A tryptophan, the last residue of its chain, lay among the helices and loops that made up the binding site on the target, a helix-turn-helix domain-containing protein from Bacillota. The site mixed hydrophobic side chains with charged ones, many of them glutamates.

The target sequence was: MIPANVQVNINEKAVKEFIESKLQEQISQRLLLVDINKLAELTCMSVRYLEEEILCDPRIKVYERRKNRKRWWIAEPTFKAIEEIVSEW

The starting design, an 89-residue minibinder, was: AIIKIIKKILIQLQQIQIELKFQQRFLNIYQKIIKKRKKRKIPKKKRKKWPKIIKKIKKKFKKKIKKYKKKLKKLKYKLYKYIKIIIIA

Here is the predicted structure of the unmutated complex.
Amino acid sequence: MIPANVQVNINEKAVKEFIESKLQEQISQRLLLVDINKLAELTCMSVRYLEEEILCDPRIKVYERRKNRKRWWIAEPTFKAIEEIVSEW
Amino acid sequence: AIIKIIKKILIQLQQIQIELKFQQRFLNIYQKIIKKRKKRKIPKKKRKKWPKIIKKIKKKFKKKIKKYKKKLKKLKYKLYKYIKIIIIA
């Protein structure tokens, strides 16, 4: 009883490290497409402002994709383009 | 049943971490823009409107980042708790 419980408790550090490793591995691969609501959430800009001032820019239009009457953007290059546009302010 | 719950929590954690990473990138860019503009002479017309908008966005980012960090901490603790149950069993 006591020796087995001690061995299990020692593994707590390994469990924590496993969780962090799995999170790091999956982060590098996950966010491919974003919709307008996600863009607004991540940039802290309103949907209206994005539509009127940001998404009309040709640098962002090239990453726009349409499927089933819904608009999506390729995440990473779109964010880079938004960063460029915002930096010109 | 427990393994399924762990998988759901891992997915939620991954999404929050990715979103937090992007929000921190944008906050850093906005801070650089504010710092750059304070040093350079910008036309008075645009200076009045532009700083208020950027300051508002920066405030929203800080609030959202704090909320995301809190949610991330709660989910990590919950995940750790469930994994300990599997190891002990």

All structures and binding outcomes described here came from computation, and none was measured. Each trial made substitutions in the binder and was compared with the baseline, the best design up to that point.

The first trial combined F26Y in the binder's first helix with K76N in its second. The starting design had no reliable pose, so neither original residue had assignable contacts. The predicted outcome was a loss of affinity. The variant also lacked a reliable pose, leaving no structural explanation, and was discarded.

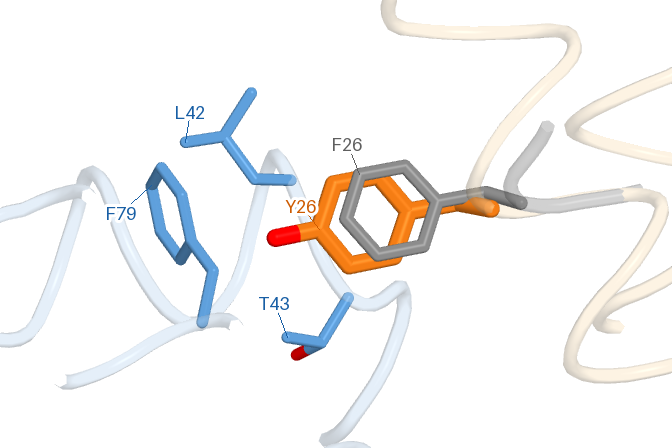
F26Y near target L42, T43 and F79, with the old binder overlaid on the new pose, the old side chain in gray, the new in orange and target residues in blue. Throughout, dashed lines are the polar contacts of just the one model drawn; some don't hold up in repeat predictions, and the text doesn't count them.

The second trial paired R37V in the first helix with L79Y in the second, again without known contacts. For this variant, the modelled strength of binding shrank. Its placement remained uncertain, neither substitution could be singled out, and both were dropped.

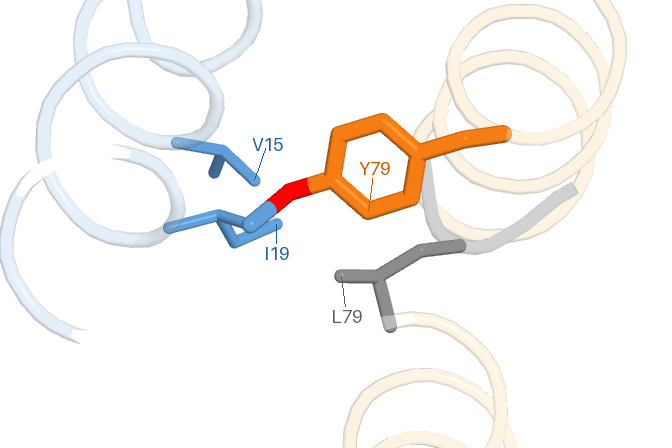
L79Y with target V15 and I19.

Next, I18Q replaced a first-helix isoleucine whose partners were likewise unknown. It was predicted to strengthen binding. A credible pose emerged, in which Q18 hydrogen-bonded to the backbone of target R30 and lay against L32. An amide can make a directional bond that isoleucine cannot, which may have helped fix the binder's position. This design became the baseline.

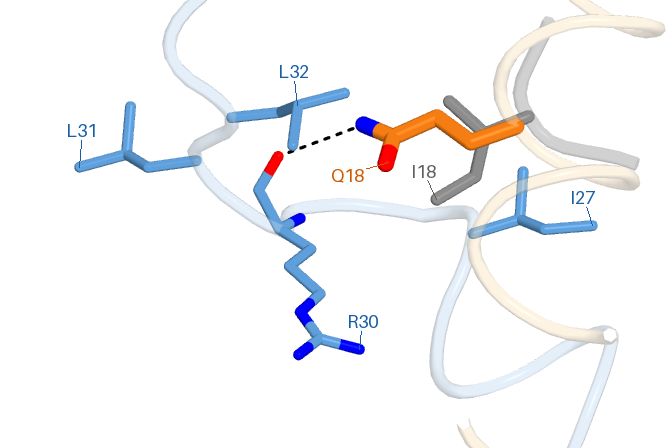
I18Q with target I27, R30, L31 and L32.

F26E put a carboxylate in place of a ring that now rested on target T43, F79, I82 and E83. In the model, it greatly destabilized the complex and was rejected. No dependable pose survived, plausibly because a negative charge was poorly suited to a largely hydrophobic patch bordered by target E83.

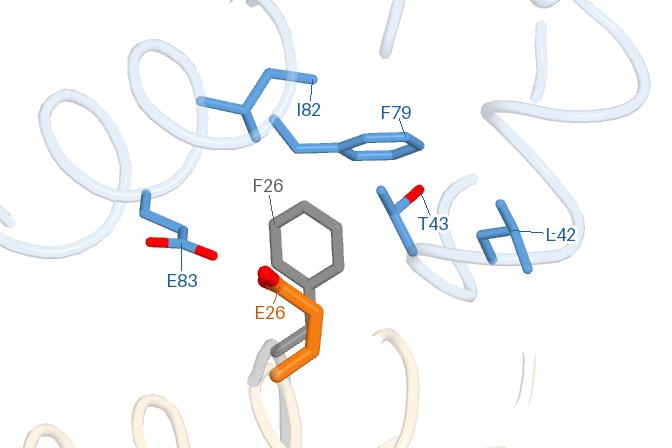
F26E overlaid on the earlier design's pose, with target L42, T43, F79, I82 and E83.

K49Y altered a residue in the binder's loop whose backbone hydrogen-bonded to target Y49. The prediction pointed to a probable loss in affinity. The pose became uncertain, and lysine was kept. Tyrosine has the same backbone groups, so the original contact did not explain the result.

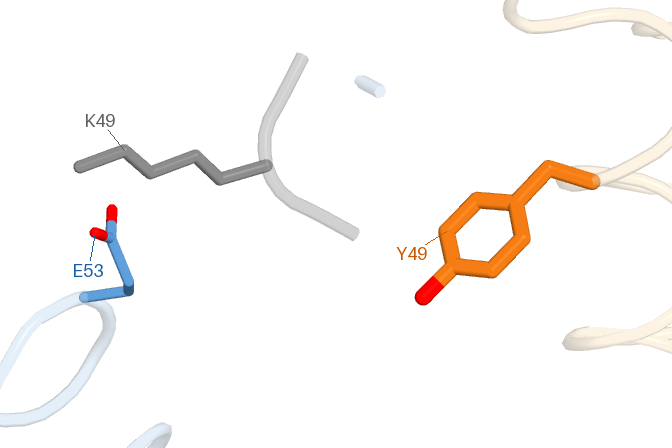
K49Y overlaid on the earlier design's pose, with target E53.

F22S removed a first-helix ring that sat against target A75, E76 and F79. The computed outcome was a large loss of affinity. The variant could not be placed with confidence and was set aside. Serine was presumably too small and polar to cover the surface that phenylalanine had buried.

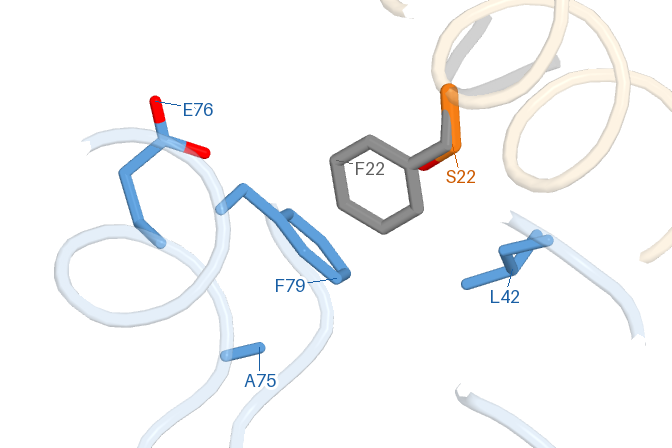
F22S with target L42, A75, E76 and F79.

Q23Y changed the neighbouring glutamine, which leaned on target L42. With tyrosine there, the expected strength of binding fell. No trustworthy pose remained, perhaps because the rigid ring could not fit where a slender, flexible amide had, and glutamine stayed.

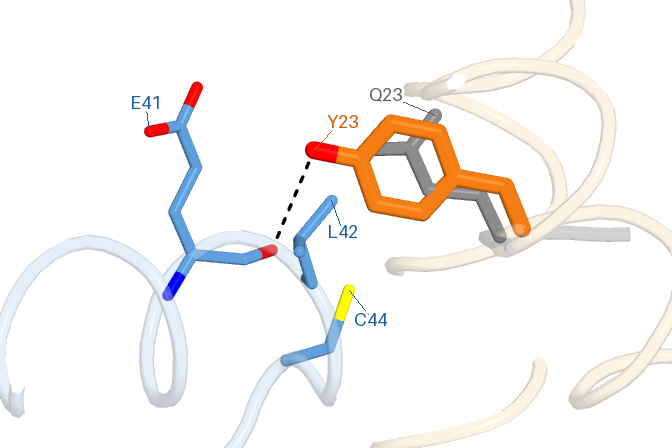
Q23Y with target E41, L42 and C44.

Y68F deleted the hydroxyl of a second-helix tyrosine that hydrogen-bonded to target E41. The substitution weakened predicted binding and was not retained. The binder lost its defined placement although the ring was preserved, suggesting that the bond from hydroxyl to glutamate mattered.

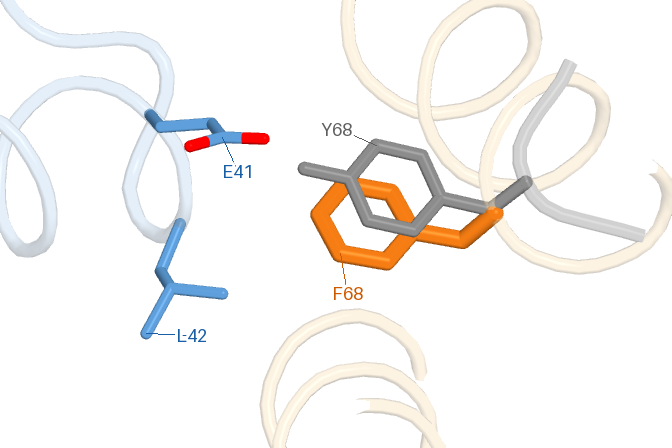
Y68F with target E41 and L42.

R25I replaced a first-helix arginine that formed salt bridges with target E76 and E83. It severely destabilized the modelled complex, which no longer had a reliable pose. Isoleucine had neither the reach nor the charge to pair with these glutamates, the likely cause of the loss, and the baseline kept arginine.

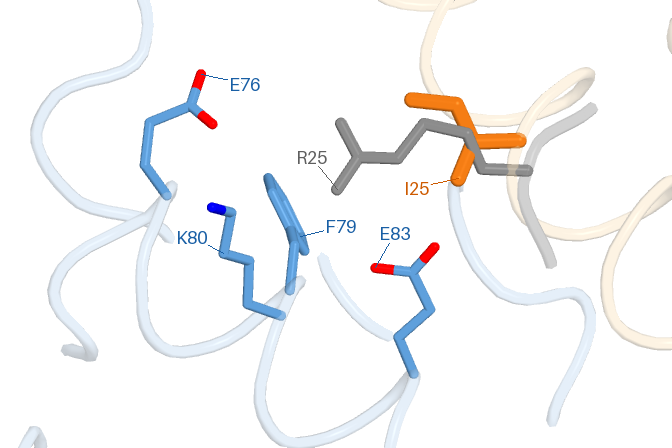
R25I with target E76, F79, K80 and E83.

L13I exchanged a first-helix leucine that only grazed target L23 for its isomer. The model indicated a probable drop in affinity. The pose was again unresolved and the variant was dropped. So light a contact explained little, although isoleucine's branching near the backbone may have suited the helix less well.

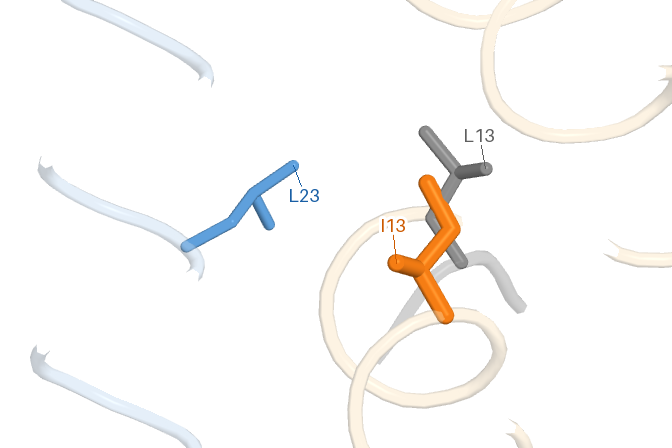
L13I with target L23.

F26L returned to the phenylalanine lying against target T43, F79, I82 and E83. The predicted outcome was a large gain of affinity. The binder shifted, and L26 settled against target T43 and V86. Binder I6 and K7 reached target L23, with K7 also hydrogen-bonding to target Q26, while binder Q14 left that glutamine and binder F22 left target A75 and E76. Given the results with glutamate and, less conclusively, tyrosine, the position seemed to favor a compact hydrophobic side chain that let the helix reseat. F26L entered the baseline.

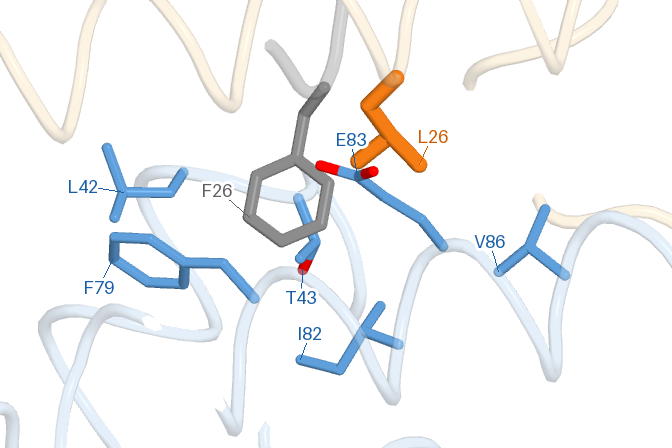
F26L with target L42, T43, F79, I82, E83 and V86.

P51I replaced a second-helix proline that had no persistent contact with the target. The computed strength of binding stayed about the same. Isoleucine found no steady partner either, consistent with a position outside the interface, although binder I33 lost touch with target W89. The baseline was unchanged.

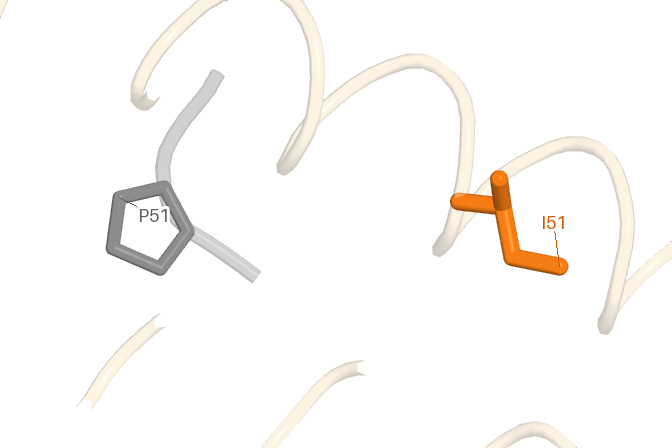
P51I, with the old binder overlaid on the new pose and no target residue near enough to draw.

F22A truncated the ring that, since the shift, had nestled among target L42, T43, F79, I82 and E83. It was predicted to weaken binding sharply and was rejected. As with serine, no credible pose remained. Since alanine is nonpolar and favors helices, the two results together pointed to lost hydrophobic bulk as the cause.

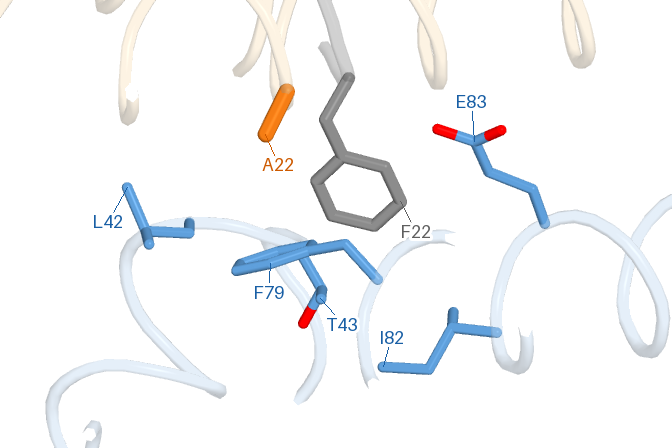
F22A with target L42, T43, F79, I82 and E83.

I11R and I53L were then tried together. Binder I11, in the first helix, touched target I27 and R30, whereas I53, in the second, had no lasting partner. The pair left the modelled complex about as stable as before. R11 lay against target R30, bringing like charges close, and L53 stayed out of contact. Binder Q15 gained target L32, but binder R37 lost its hydrogen bond to the backbone of target W89. These effects may have offset one another, and neither substitution was adopted.

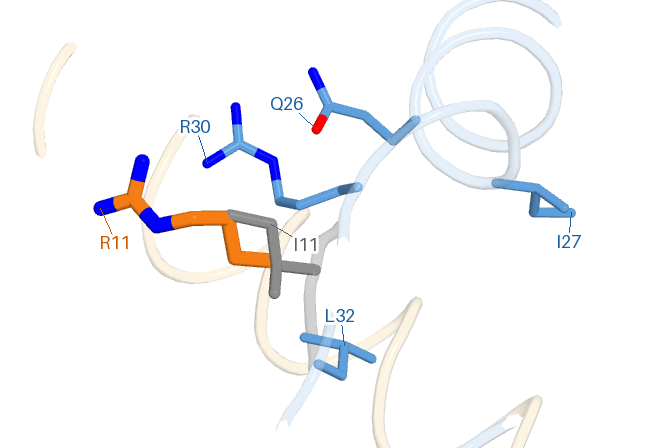
I11R with target Q26, I27, R30 and L32.

The next trial joined L10I with F61L. In the first helix, L10 contacted target E20 and L23, and in the second, F61 contacted target T43 and C44. The prediction was a probable gain in affinity. The pose moved, leaving I10 only brushing target L23 and L61 resting on C44. Binder I6 and K7 lost their recently acquired contacts, but L13 met target L23, while binder Q18 formed a hydrogen bond and R25 a salt bridge with target E76. Since both substituted positions touched less, the benefit probably came from the repositioning. Neither substitution could be credited alone, and both were carried forward.

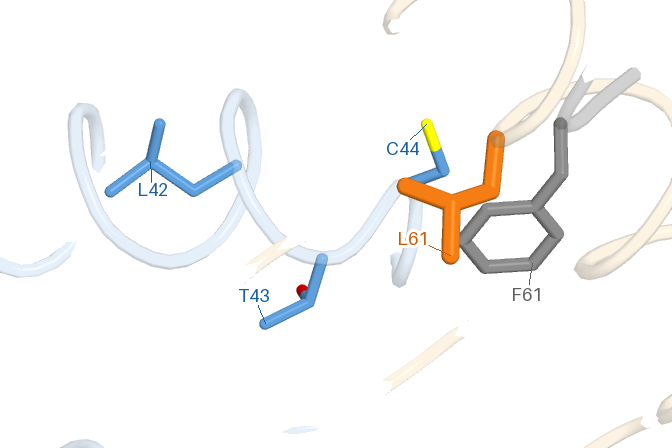
F61L with target L42, T43 and C44.

I29T was combined with the reversion L61F. Binder I29, in the first helix, lay across target E83, V86 and S87, and L61 touched target C44. The computed outcome was a loss of affinity. T29 no longer reached target E83, while F61 regained T43. Binder I54 parted from target W89 and binder Y80 from target K16, and the salt bridge between binder K84 and target E12 broke. Threonine's smaller hydrophobic surface or the restored ring could have unsettled the second helix, and both substitutions were discarded.

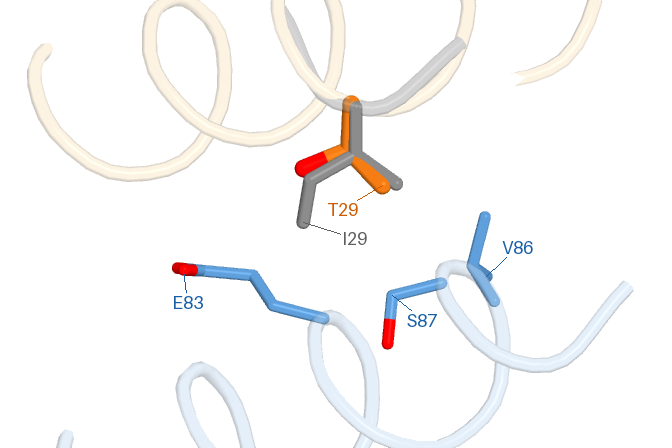
I29T with target E83, V86 and S87.

Y30L and W50M replaced two aromatic residues, a first-helix tyrosine touching target V86 and a loop tryptophan in glancing contact with target W89. For this variant, the predicted strength of binding grew. Both L30 and M50 lay against target W89, binder I57 gained target M45 and W89, and binder I33 gained target S87. Smaller aliphatic side chains may have fitted around the target's indole ring more closely, though their separate contributions were unknown. Both were kept.

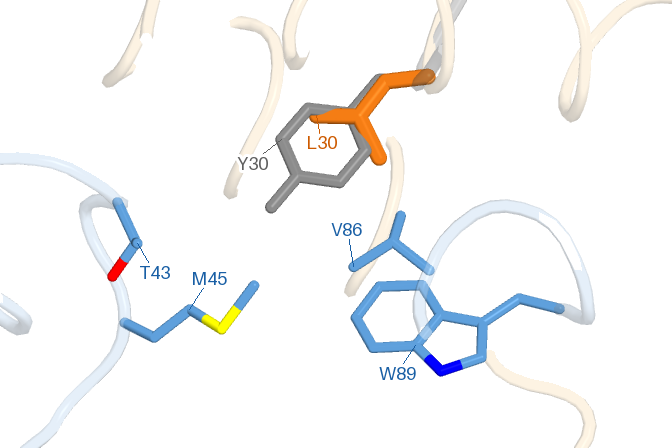
Y30L with target T43, M45, V86 and W89.

That variant was the best overall. It carried L10I, I18Q, F26L, Y30L, W50M and F61L, had a confidently modelled interface, and was predicted to bind far better than the starting design.

Its sequence was: AIIKIIKKIIIQLQQIQQELKFQQRLLNILQKIIKKRKKRKIPKKKRKKMPKIIKKIKKKLKKKIKKYKKKLKKLKYKLYKYIKIIIIA

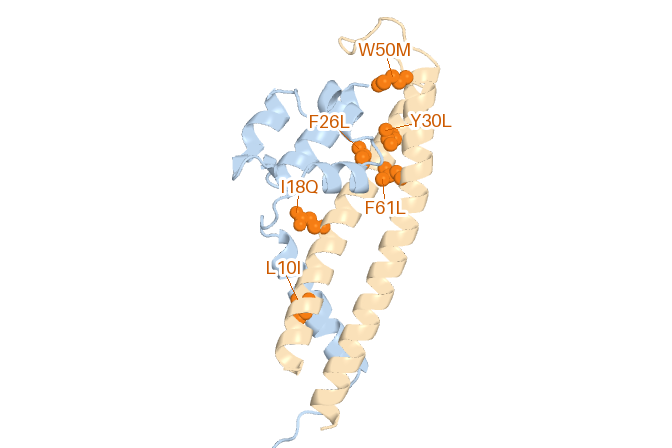
The final complex, with the target in pale blue, the binder in pale orange and the side chains that differ from the start as orange spheres.

Taken together, the predictions favored a first helix with a large hydrophobic residue at binder position 22, against target L42, T43, F79 and I82, and a more compact leucine at 26, against target T43 and V86. Polar partners flanked this core: arginine at binder 25 for target E76 and E83, glutamine at 18 for E76, glutamine at 23 for the backbone of L42, and a tyrosine hydroxyl at 68 for E41.

With less direct support, the models favored aliphatic side chains at binder 30, 33, 50, 54 and 57 around target W89, isoleucine at 29 over V86, and leucine at 61 against C44. Binder L79, Y80 and I83 covered target I19, and binder K76 and K84 paired with target E20 and E12, although none of these was tested alone. The changes most clearly disfavored in the binder were a small residue at 22, a negative charge at 26 and a hydrophobic replacement for the arginine at 25. Tyrosine at 23 or 49, isoleucine at 13 and removal of the hydroxyl at 68 were also predicted to cost affinity.